Binder substitutions against a Clostridium kinase domain

The target is a protein kinase domain-containing protein from Clostridium.

Target sequence: MIGTLLSNRYKILEKIAEGGMGIVYKAKCTLLNRFVAVKILKPEFNNNADFVTRFKREANSIASLSYPTIVSIYDVGSENNINFLVMEYINGKNSKTSNKRKC

Starting binder sequence: MSKKEKKLMKKLKKLQYQLFYLLDDYFAAIYEAGDDEEDEKYIKELKQKIFEVMMQMKKIQKELQ

Backbone model:
């Protein structure tokens, strides 16, 4: 995924978190020239069409909650069997992937 | 950067990672859910927590500007 240009818009730069369902990457939006966070579903979940449909619907539901007082969801996408959610990236000190969720 | 701003930035990054994990838990709960009302209640609770974290993050972000 690193170095990939997703939707001709999001250049994937580095992995910043990982959970059971997906991996979060820092990316650069080449259209708006700003950093974003992109959560990409792990490939094993793409083969469940009912889940993929629900993922898109629920991700769009979160994205449609546009309040001035909340962190924004910028995009929900599906491309070449890659399902992803794009959200605001918080600039700050680098966090190492060693802080990802695991026991 | 002031001491206060450094603390706010640290809290903001913590909340960002909480958001990543809440989103992961949310989609995991959706993946595992049946048609039963308890599953739907749990999914709604996770969505509410996501919303609360996103609002907290924005509040801190505005304080840093």
């Amino acid at each position: 995924m690193i170095g990939t240009l997703l939707s001709n818009r999001y250049k994937i730069l580095e992995k910043i978190a990982e959970g059971g369902m997906g991996i979060v990457y820092k990316a650069k939006c080449t259209l708006l020239n700003r950093f974003v966070a992109v959560k990409i579903l792990k490939p094993e979940f793409n083969n469940n069409a009912d889940f993929v449909t629900r993922f898109k619907r629920e991700a769009n539901s979160i994205a449609s909650l546009s309040y001035p007082t909340i962190v924004s969801i910028y995009d929900v996408g599906s491309e070449n069997n890659i399902n992803f959610l794009v959200m605001e990236y918080i600039n700050g000190k680098n966090s190492k992937t060693s802080n990802k969720r695991k026991c | 950067m002031s001491k206060k701003e450094k603390k706010l930035m640290k809290k903001l990054k913590k909340l960002q990672y909480q958001l990543f994990y809440l989103l992961d838990d949310y989609f995991a709960a959706i993946y595992e859910a049946g048609d039963d009302e308890e599953d739907e209640k749990y999914i709604k609770e996770l969505k509410q927590k996501i919303f609360e974290v996103m609002m907290q993050m924005k509040k801190i972000q505005k304080e840093l500007q």

Every structure and effect on binding here is a computed estimate, presumably reasonable but not measured.

1. How do Lys13→Glu and Ile30→Tyr change binding relative to the starting binder, the first incumbent? Result: They erode predicted binding. Position 13 loses its hydrogen bond to the backbone of target Ile90. Tyr30 hydrogen-bonds to target Arg54 and Glu58 but gives up packing against Phe51 and Arg54, and binder Glu40 loses its salt bridge to that arginine.

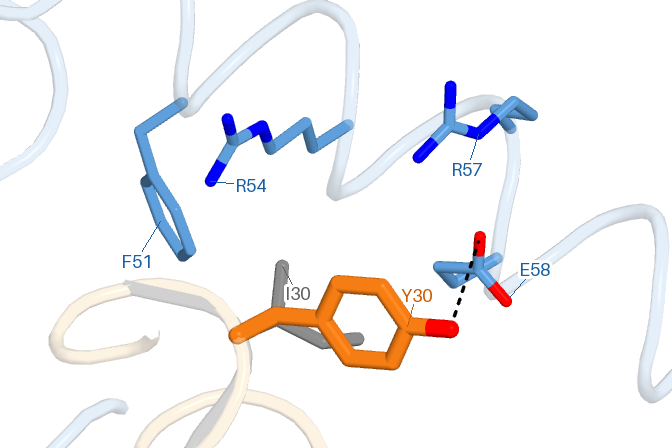
Ile30→Tyr, with the old side chain gray, the new one orange, and target Phe51, Arg54 and Glu58 blue. Dashes in these pictures mark polar contacts in a single prediction; the text goes by what most predictions agree on, which may be fewer bonds.

2. If you tried Met9→Tyr, Leu12→Phe, Phe27→Tyr and Gln61→Leu in the binder, what would you anticipate? Result: A predicted decline. Tyr27 gains a hydrogen bond to the backbone of target Ala59, but Leu61 cannot keep glutamine's bond to target Glu88. Tyr9 only grazes target Gly92, where methionine rested.

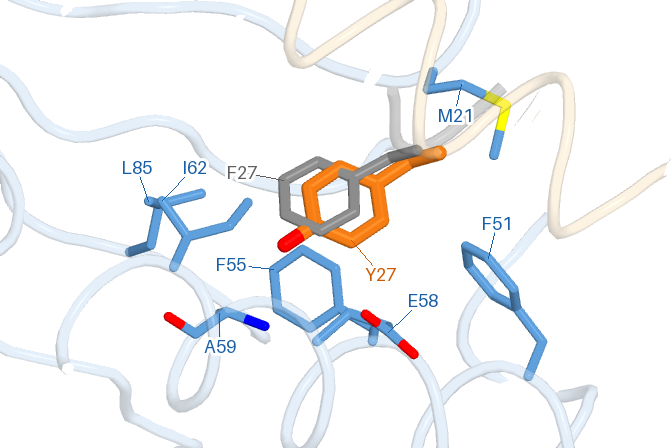
Phe27→Tyr beside target Phe55, Glu58 and Ala59.

3. Is the variant with Lys13→Ile and Phe27→Tyr a better binder than the incumbent? Result: Yes, it is predicted to be better, and it becomes the incumbent. Ile13 trades a hydrogen bond for packing against target Gly92. Tyr27 lies against target Phe51, Phe55 and Glu58 and hydrogen-bonds to the target backbone at Phe55 and Ala59. Either substitution could account for the gain.

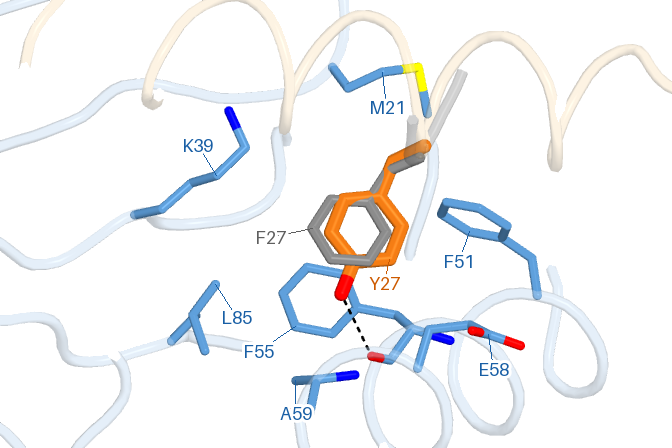
Phe27→Tyr among target Phe51, Phe55, Glu58 and Ala59.

4. Do Ala28→Met and Gln61→Trp leave the target bound more firmly? Result: No, less firmly in the model. Met28 reaches target Gly20 as well as Met21, while Trp61 exchanges the hydrogen bond to target Glu88 for contact with target Ile70. The added packing may not repay the lost polar bond.

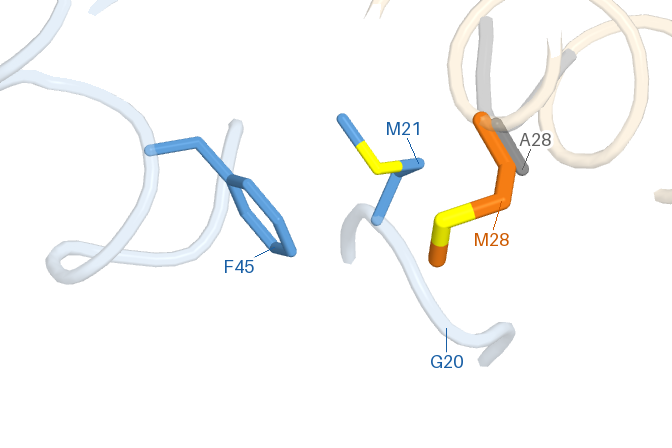
Ala28→Met near target Gly20, Met21 and Phe45.

5. Do Phe20→Trp, Leu23→Arg, Asp24→Glu and Gln61→Glu reduce affinity? Result: Yes, predicted affinity falls sharply. The variant cannot be placed reliably, so only the old contacts offer clues. Phe20 and Leu23 met hydrophobic residues, including target Met87, and Asp24 bonded to target Lys39 and the backbone of the target's Gly20–Gly22 loop. Extra bulk or charge may fit poorly there, and Glu61 could repel target Glu88.

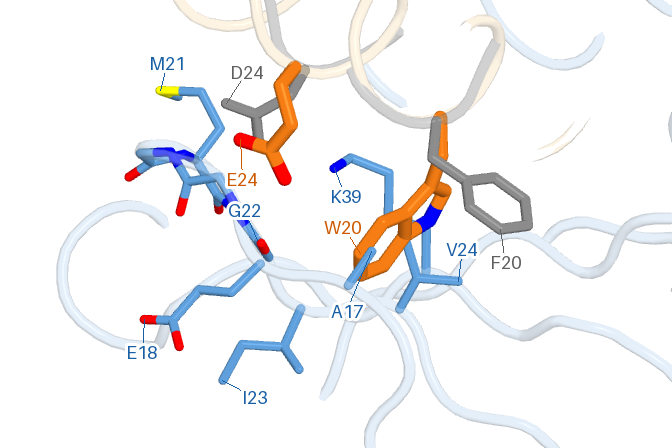
Phe20→Trp and Asp24→Glu, overlaid on the earlier pose, near target Gly20, Val24 and Lys39.

6. True or false: Leu12→Trp, Tyr31→Ile, Lys47→Ile and Phe51→Leu would favor binding. Result: False; they are expected to disfavor it strongly. No dependable bound arrangement emerges. Tyr31 had nestled against target Met21, Phe45 and Phe51, while Lys47 made a salt bridge to target Glu58 and a hydrogen bond to target Ser61, neither of which an isoleucine side chain can supply.

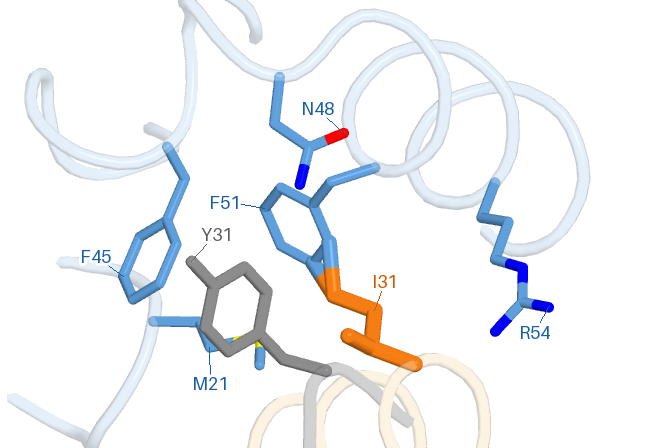
Tyr31→Ile beside target Met21, Phe45 and Phe51.

7. What do Lys58→Ile and Gln61→Met do to binding? Result: They greatly erode predicted binding, and the binder's placement becomes uncertain. Lys58 had leaned on target Ile70, and Gln61 had hydrogen-bonded to target Glu88. Making both nonpolar may leave that acidic residue without a suitable partner.

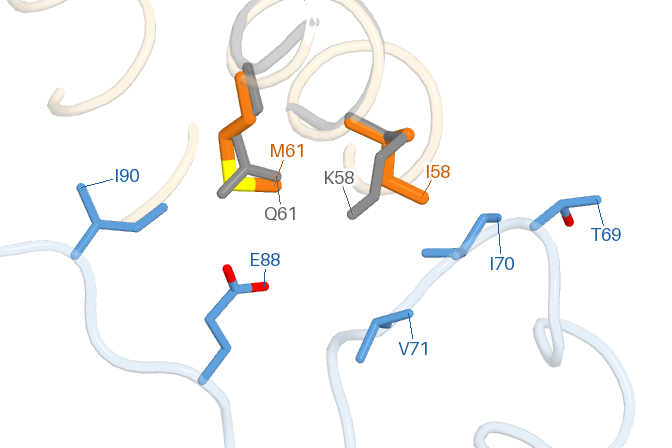
Lys58→Ile and Gln61→Met, overlaid on the earlier pose, near target Ile70 and Glu88.

8. What would you expect from Leu12→Phe and Ala28→Gln? Result: A large predicted decline. The positions keep their respective target partners, Ile90 and Met21. Binder Gln16 shifts its packing from target Ile90 to Tyr89, and binder Tyr17 leaves target Ala17. The larger side chains may nudge the first helix, but these changes hardly explain so steep a drop.

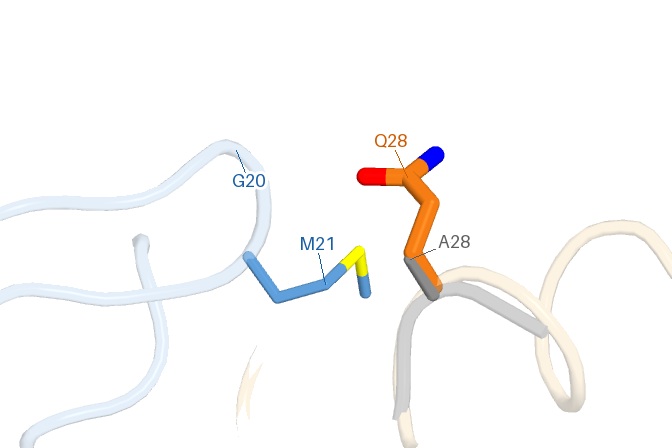
Ala28→Gln beside target Gly20 and Met21.

9. Does the variant with Tyr21→Asp, Tyr27→Ile, Phe51→Leu and Lys58→Tyr bind better? Result: No, it is predicted to be on par, and the incumbent stays. Asp21 loses touch with target Ala17. Ile27 lacks tyrosine's hydrogen bonds but newly reaches target Met21, Lys39 and Leu41. Leu51 still meets target Leu65, and Tyr58 adds target Thr69, so gains and losses may cancel.

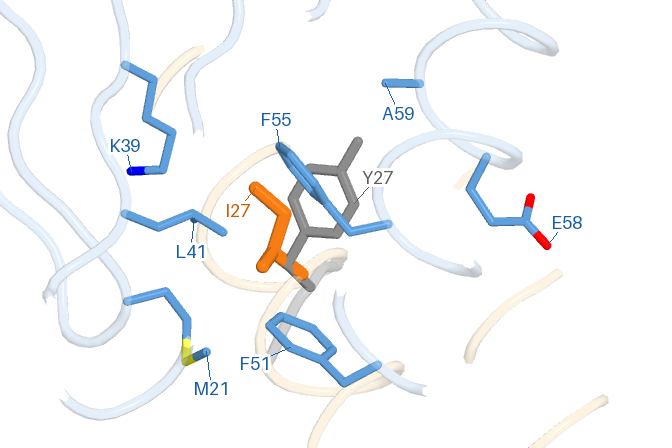
Tyr27→Ile among target Met21, Lys39, Leu41 and Phe55.

10. Is the target held more firmly with Ile13→Ala and Ala28→Leu? Result: No, far less firmly, by prediction. Ala13 still touches target Gly92, and Leu28 target Met21. However, binder Tyr21 loses target Ala17, and binder Tyr27 loses target Phe51 and Glu58. Bulk at position 28 may displace its neighbors, though trimming position 13 could also matter.

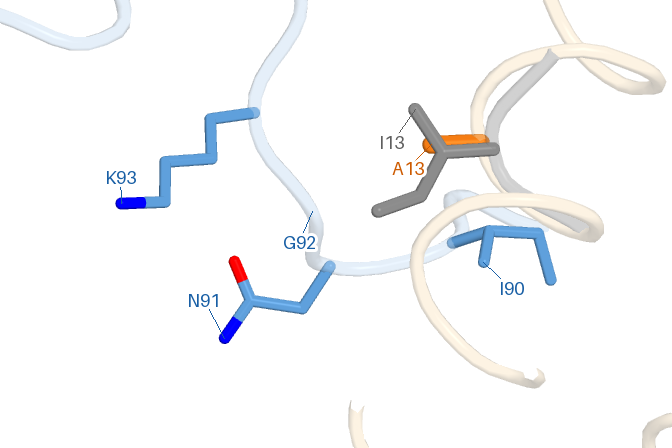
Ile13→Ala near target Ile90 and Gly92.

11. Do Gln16→Tyr and Lys58→Tyr lower affinity? Result: Yes, computed affinity drops greatly. Tyr16 keeps its contacts with target Ile90 and adds target Tyr89 and a hydrogen bond to the backbone of target Glu88, while Tyr58 adds target Thr69. Yet binder Phe20 and Tyr21 lose target Ala37 and Ala17, respectively. The ring at position 16 may keep the helix from seating fully.

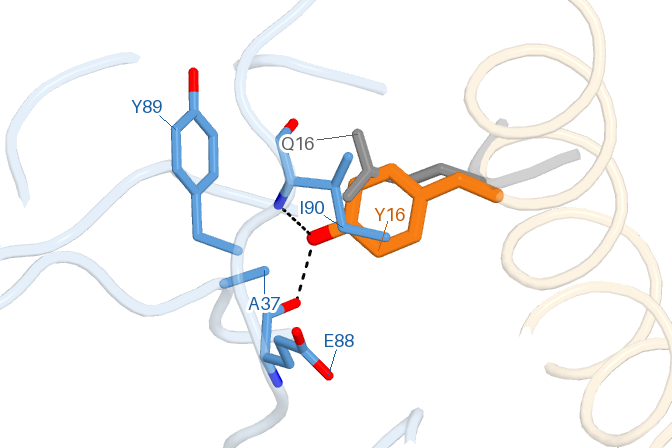
Gln16→Tyr beside target Glu88, Tyr89 and Ile90.

12. True or false: relative to the incumbent, Phe20→Leu and Asp24→Trp would favor binding. Result: False; the prediction is far poorer, with no reliable placement. Tryptophan cannot reproduce aspartate's salt bridge to target Lys39 or accept hydrogen bonds as it does from the target's glycine-rich loop. Leucine probably also fills less of the hydrophobic patch around target Val24.

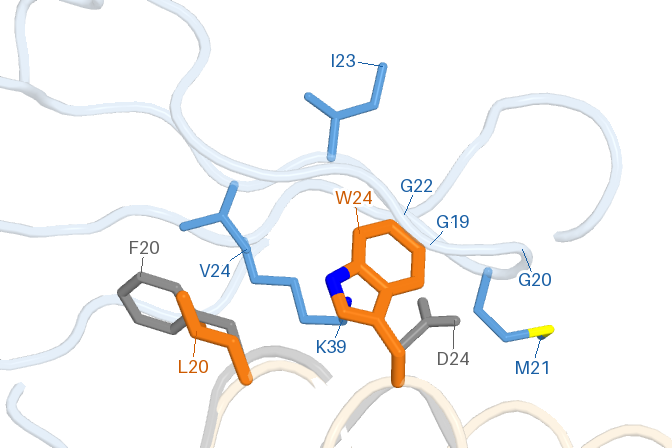
Asp24→Trp and Phe20→Leu, overlaid on the earlier pose, near target Gly20, Val24 and Lys39.

13. Briefly, how do Phe20→Asp and Ile30→Leu affect binding? Result: They severely erode modelled binding. Asp20 forms a salt bridge with target Lys39 but abandons target Ile16, Ala17, Val24, Ala37 and Met87. Leu30 stays against target Phe51 and Glu58. Lost hydrophobic burial is a plausible cause, though the substitutions are not tested separately.

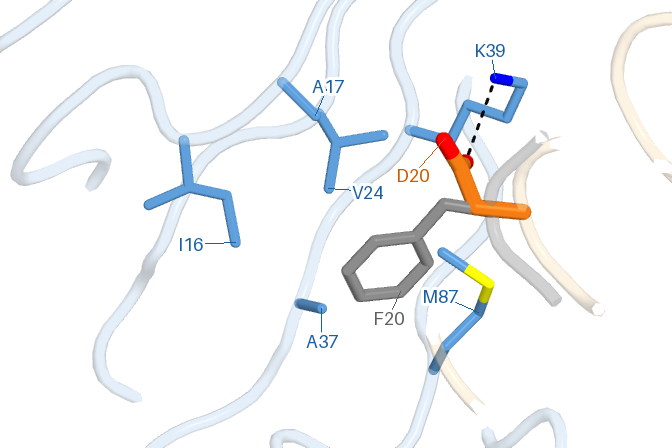
Phe20→Asp among target Ile16, Val24, Lys39 and Met87.

14. What outcome would you anticipate from Gln16→Asn, Tyr27→Phe, Lys47→Arg and Lys58→Tyr? Result: A predicted improvement, and all four pass into the new incumbent. Asn16 hydrogen-bonds to the target backbone at Glu88 as well as Ile90, without tyrosine's bulk. Phe27 forgoes its hydrogen bonds and rests against target Phe55 and Ala59. Arg47 preserves the links to target Glu58 and Ser61, and Tyr58 covers target Thr69 alongside Ile70.

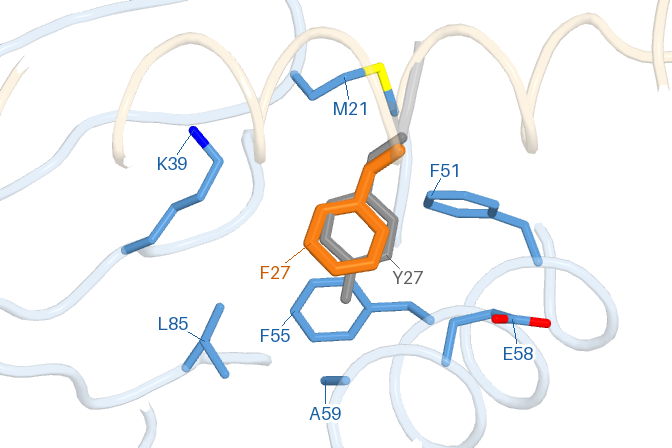
Tyr27→Phe beside target Phe51, Phe55 and Ala59.

15. Is the version with Asp36→Ser and Gln61→Lys a better binder? Result: No, they are on par in the prediction, so the incumbent remains. Position 36, in the binder's loop, makes no lasting target contact either way. Lys61 replaces the hydrogen bond to target Glu88 with a salt bridge, apparently an even trade.

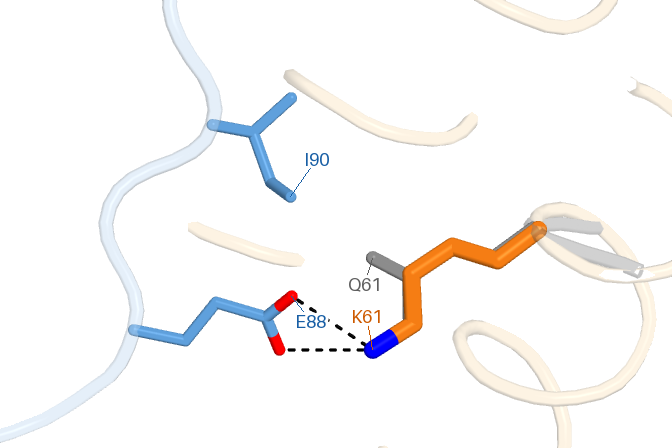
Gln61→Lys near target Glu88 and Ile90.

16. Would Arg47→Lys, Gln48→Asn, Tyr58→Lys and Gln61→Lys hold the target more firmly? Result: No, about as firmly in the model, and the incumbent stands. Lys47 retains target Glu58 and Ser61, and position 48 stays off the interface. Lys58 leaves target Ile70 but bonds to the backbone of target Thr69, while Lys61 pairs with target Glu88. Similar partners may explain the similar outcome.

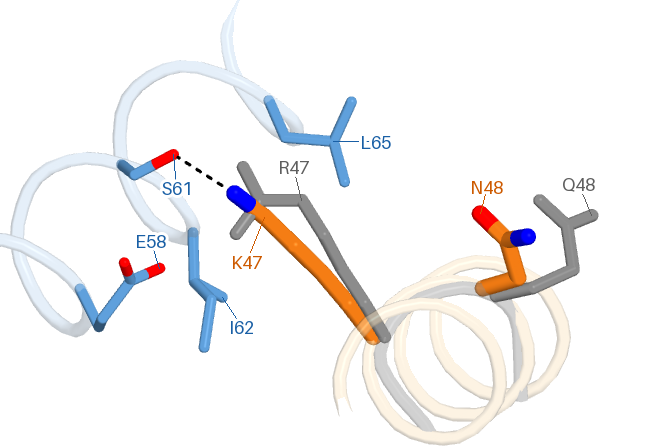
Arg47→Lys and Gln48→Asn with target Glu58, Ser61 and Ile62.

17. Do Leu23→Phe, Met57→Gln, Tyr58→Asn and Gln61→Met reduce affinity? Result: Yes, they reduce predicted affinity. Phe23 extends beyond target Met87 to Ile62, Ile73 and Leu85. Against that, Gln57 merely brushes target Ile90, Asn58 loses target Thr69, and Met61 drops the hydrogen bond to target Glu88. A looser second helix may outweigh the new packing.

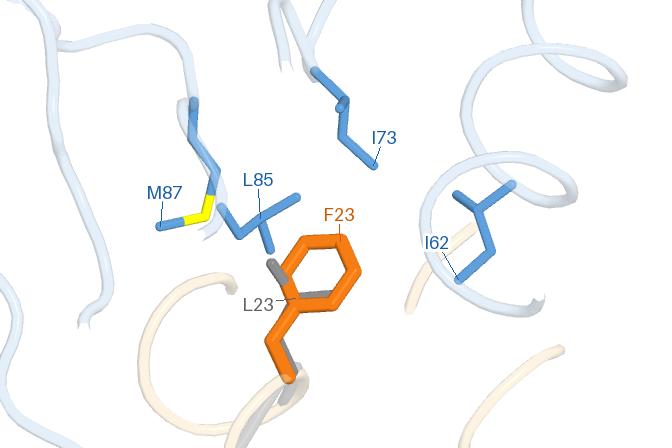
Leu23→Phe among target Ile62, Ile73, Leu85 and Met87.

18. True or false: Phe51→Leu and Glu63→Lys would favor binding. Result: False; predicted binding is essentially unaffected, and neither is kept. Leu51 contacts target Leu65 as phenylalanine does, suggesting that a ring is unnecessary there. Position 63 has no steady target partner with either charge.

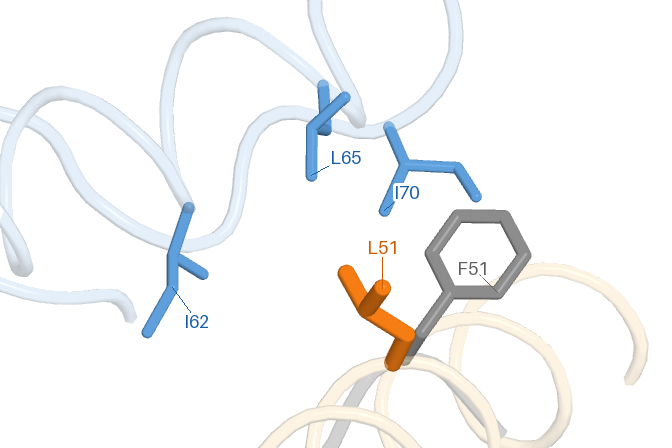
Phe51→Leu near target Ile62, Leu65 and Ile70.

The best design overall is variant 14. It differs from the start by Lys13→Ile, Gln16→Asn, Lys47→Arg and Lys58→Tyr, and is predicted to bind better, with a confidently modelled interface.

Final sequence: MSKKEKKLMKKLIKLNYQLFYLLDDYFAAIYEAGDDEEDEKYIKELRQKIFEVMMQMYKIQKELQ

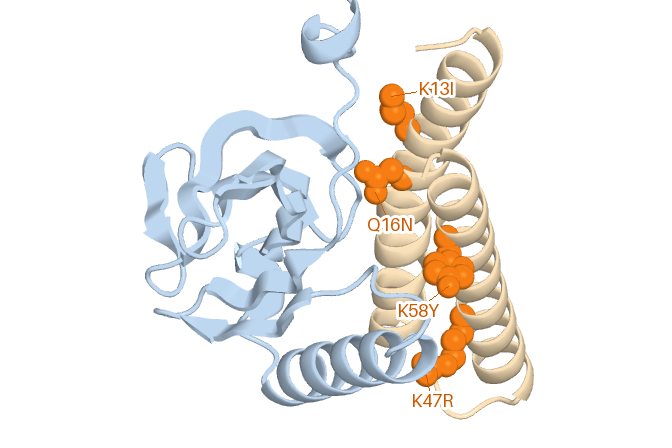
The final complex, with the target pale blue, the binder pale orange, and side chains that differ from the start as orange spheres.

What does this target want from a binder? Because substitutions come in groups, each preference is an inference. On the binder's first helix, the predictions favor Phe20 against the target's hydrophobic strands and Asp24 against its glycine-rich loop and Lys39. They also favor hydrophobic Ile13, compact polar Asn16 and small Ala28. Binder Leu23, Tyr26, Ile30 and Tyr31 supply further packing, while position 27 appears to accept phenylalanine, tyrosine or isoleucine.

On the second helix, the predictions favor arginine or lysine at 47 for target Glu58, phenylalanine or leucine at 51, tyrosine or lysine at 58, and glutamine or lysine at 61 for target Glu88. They disfavor variants that replace binder Phe20 or Asp24, enlarge Leu12 or Ala28, or make position 61 nonpolar or acidic.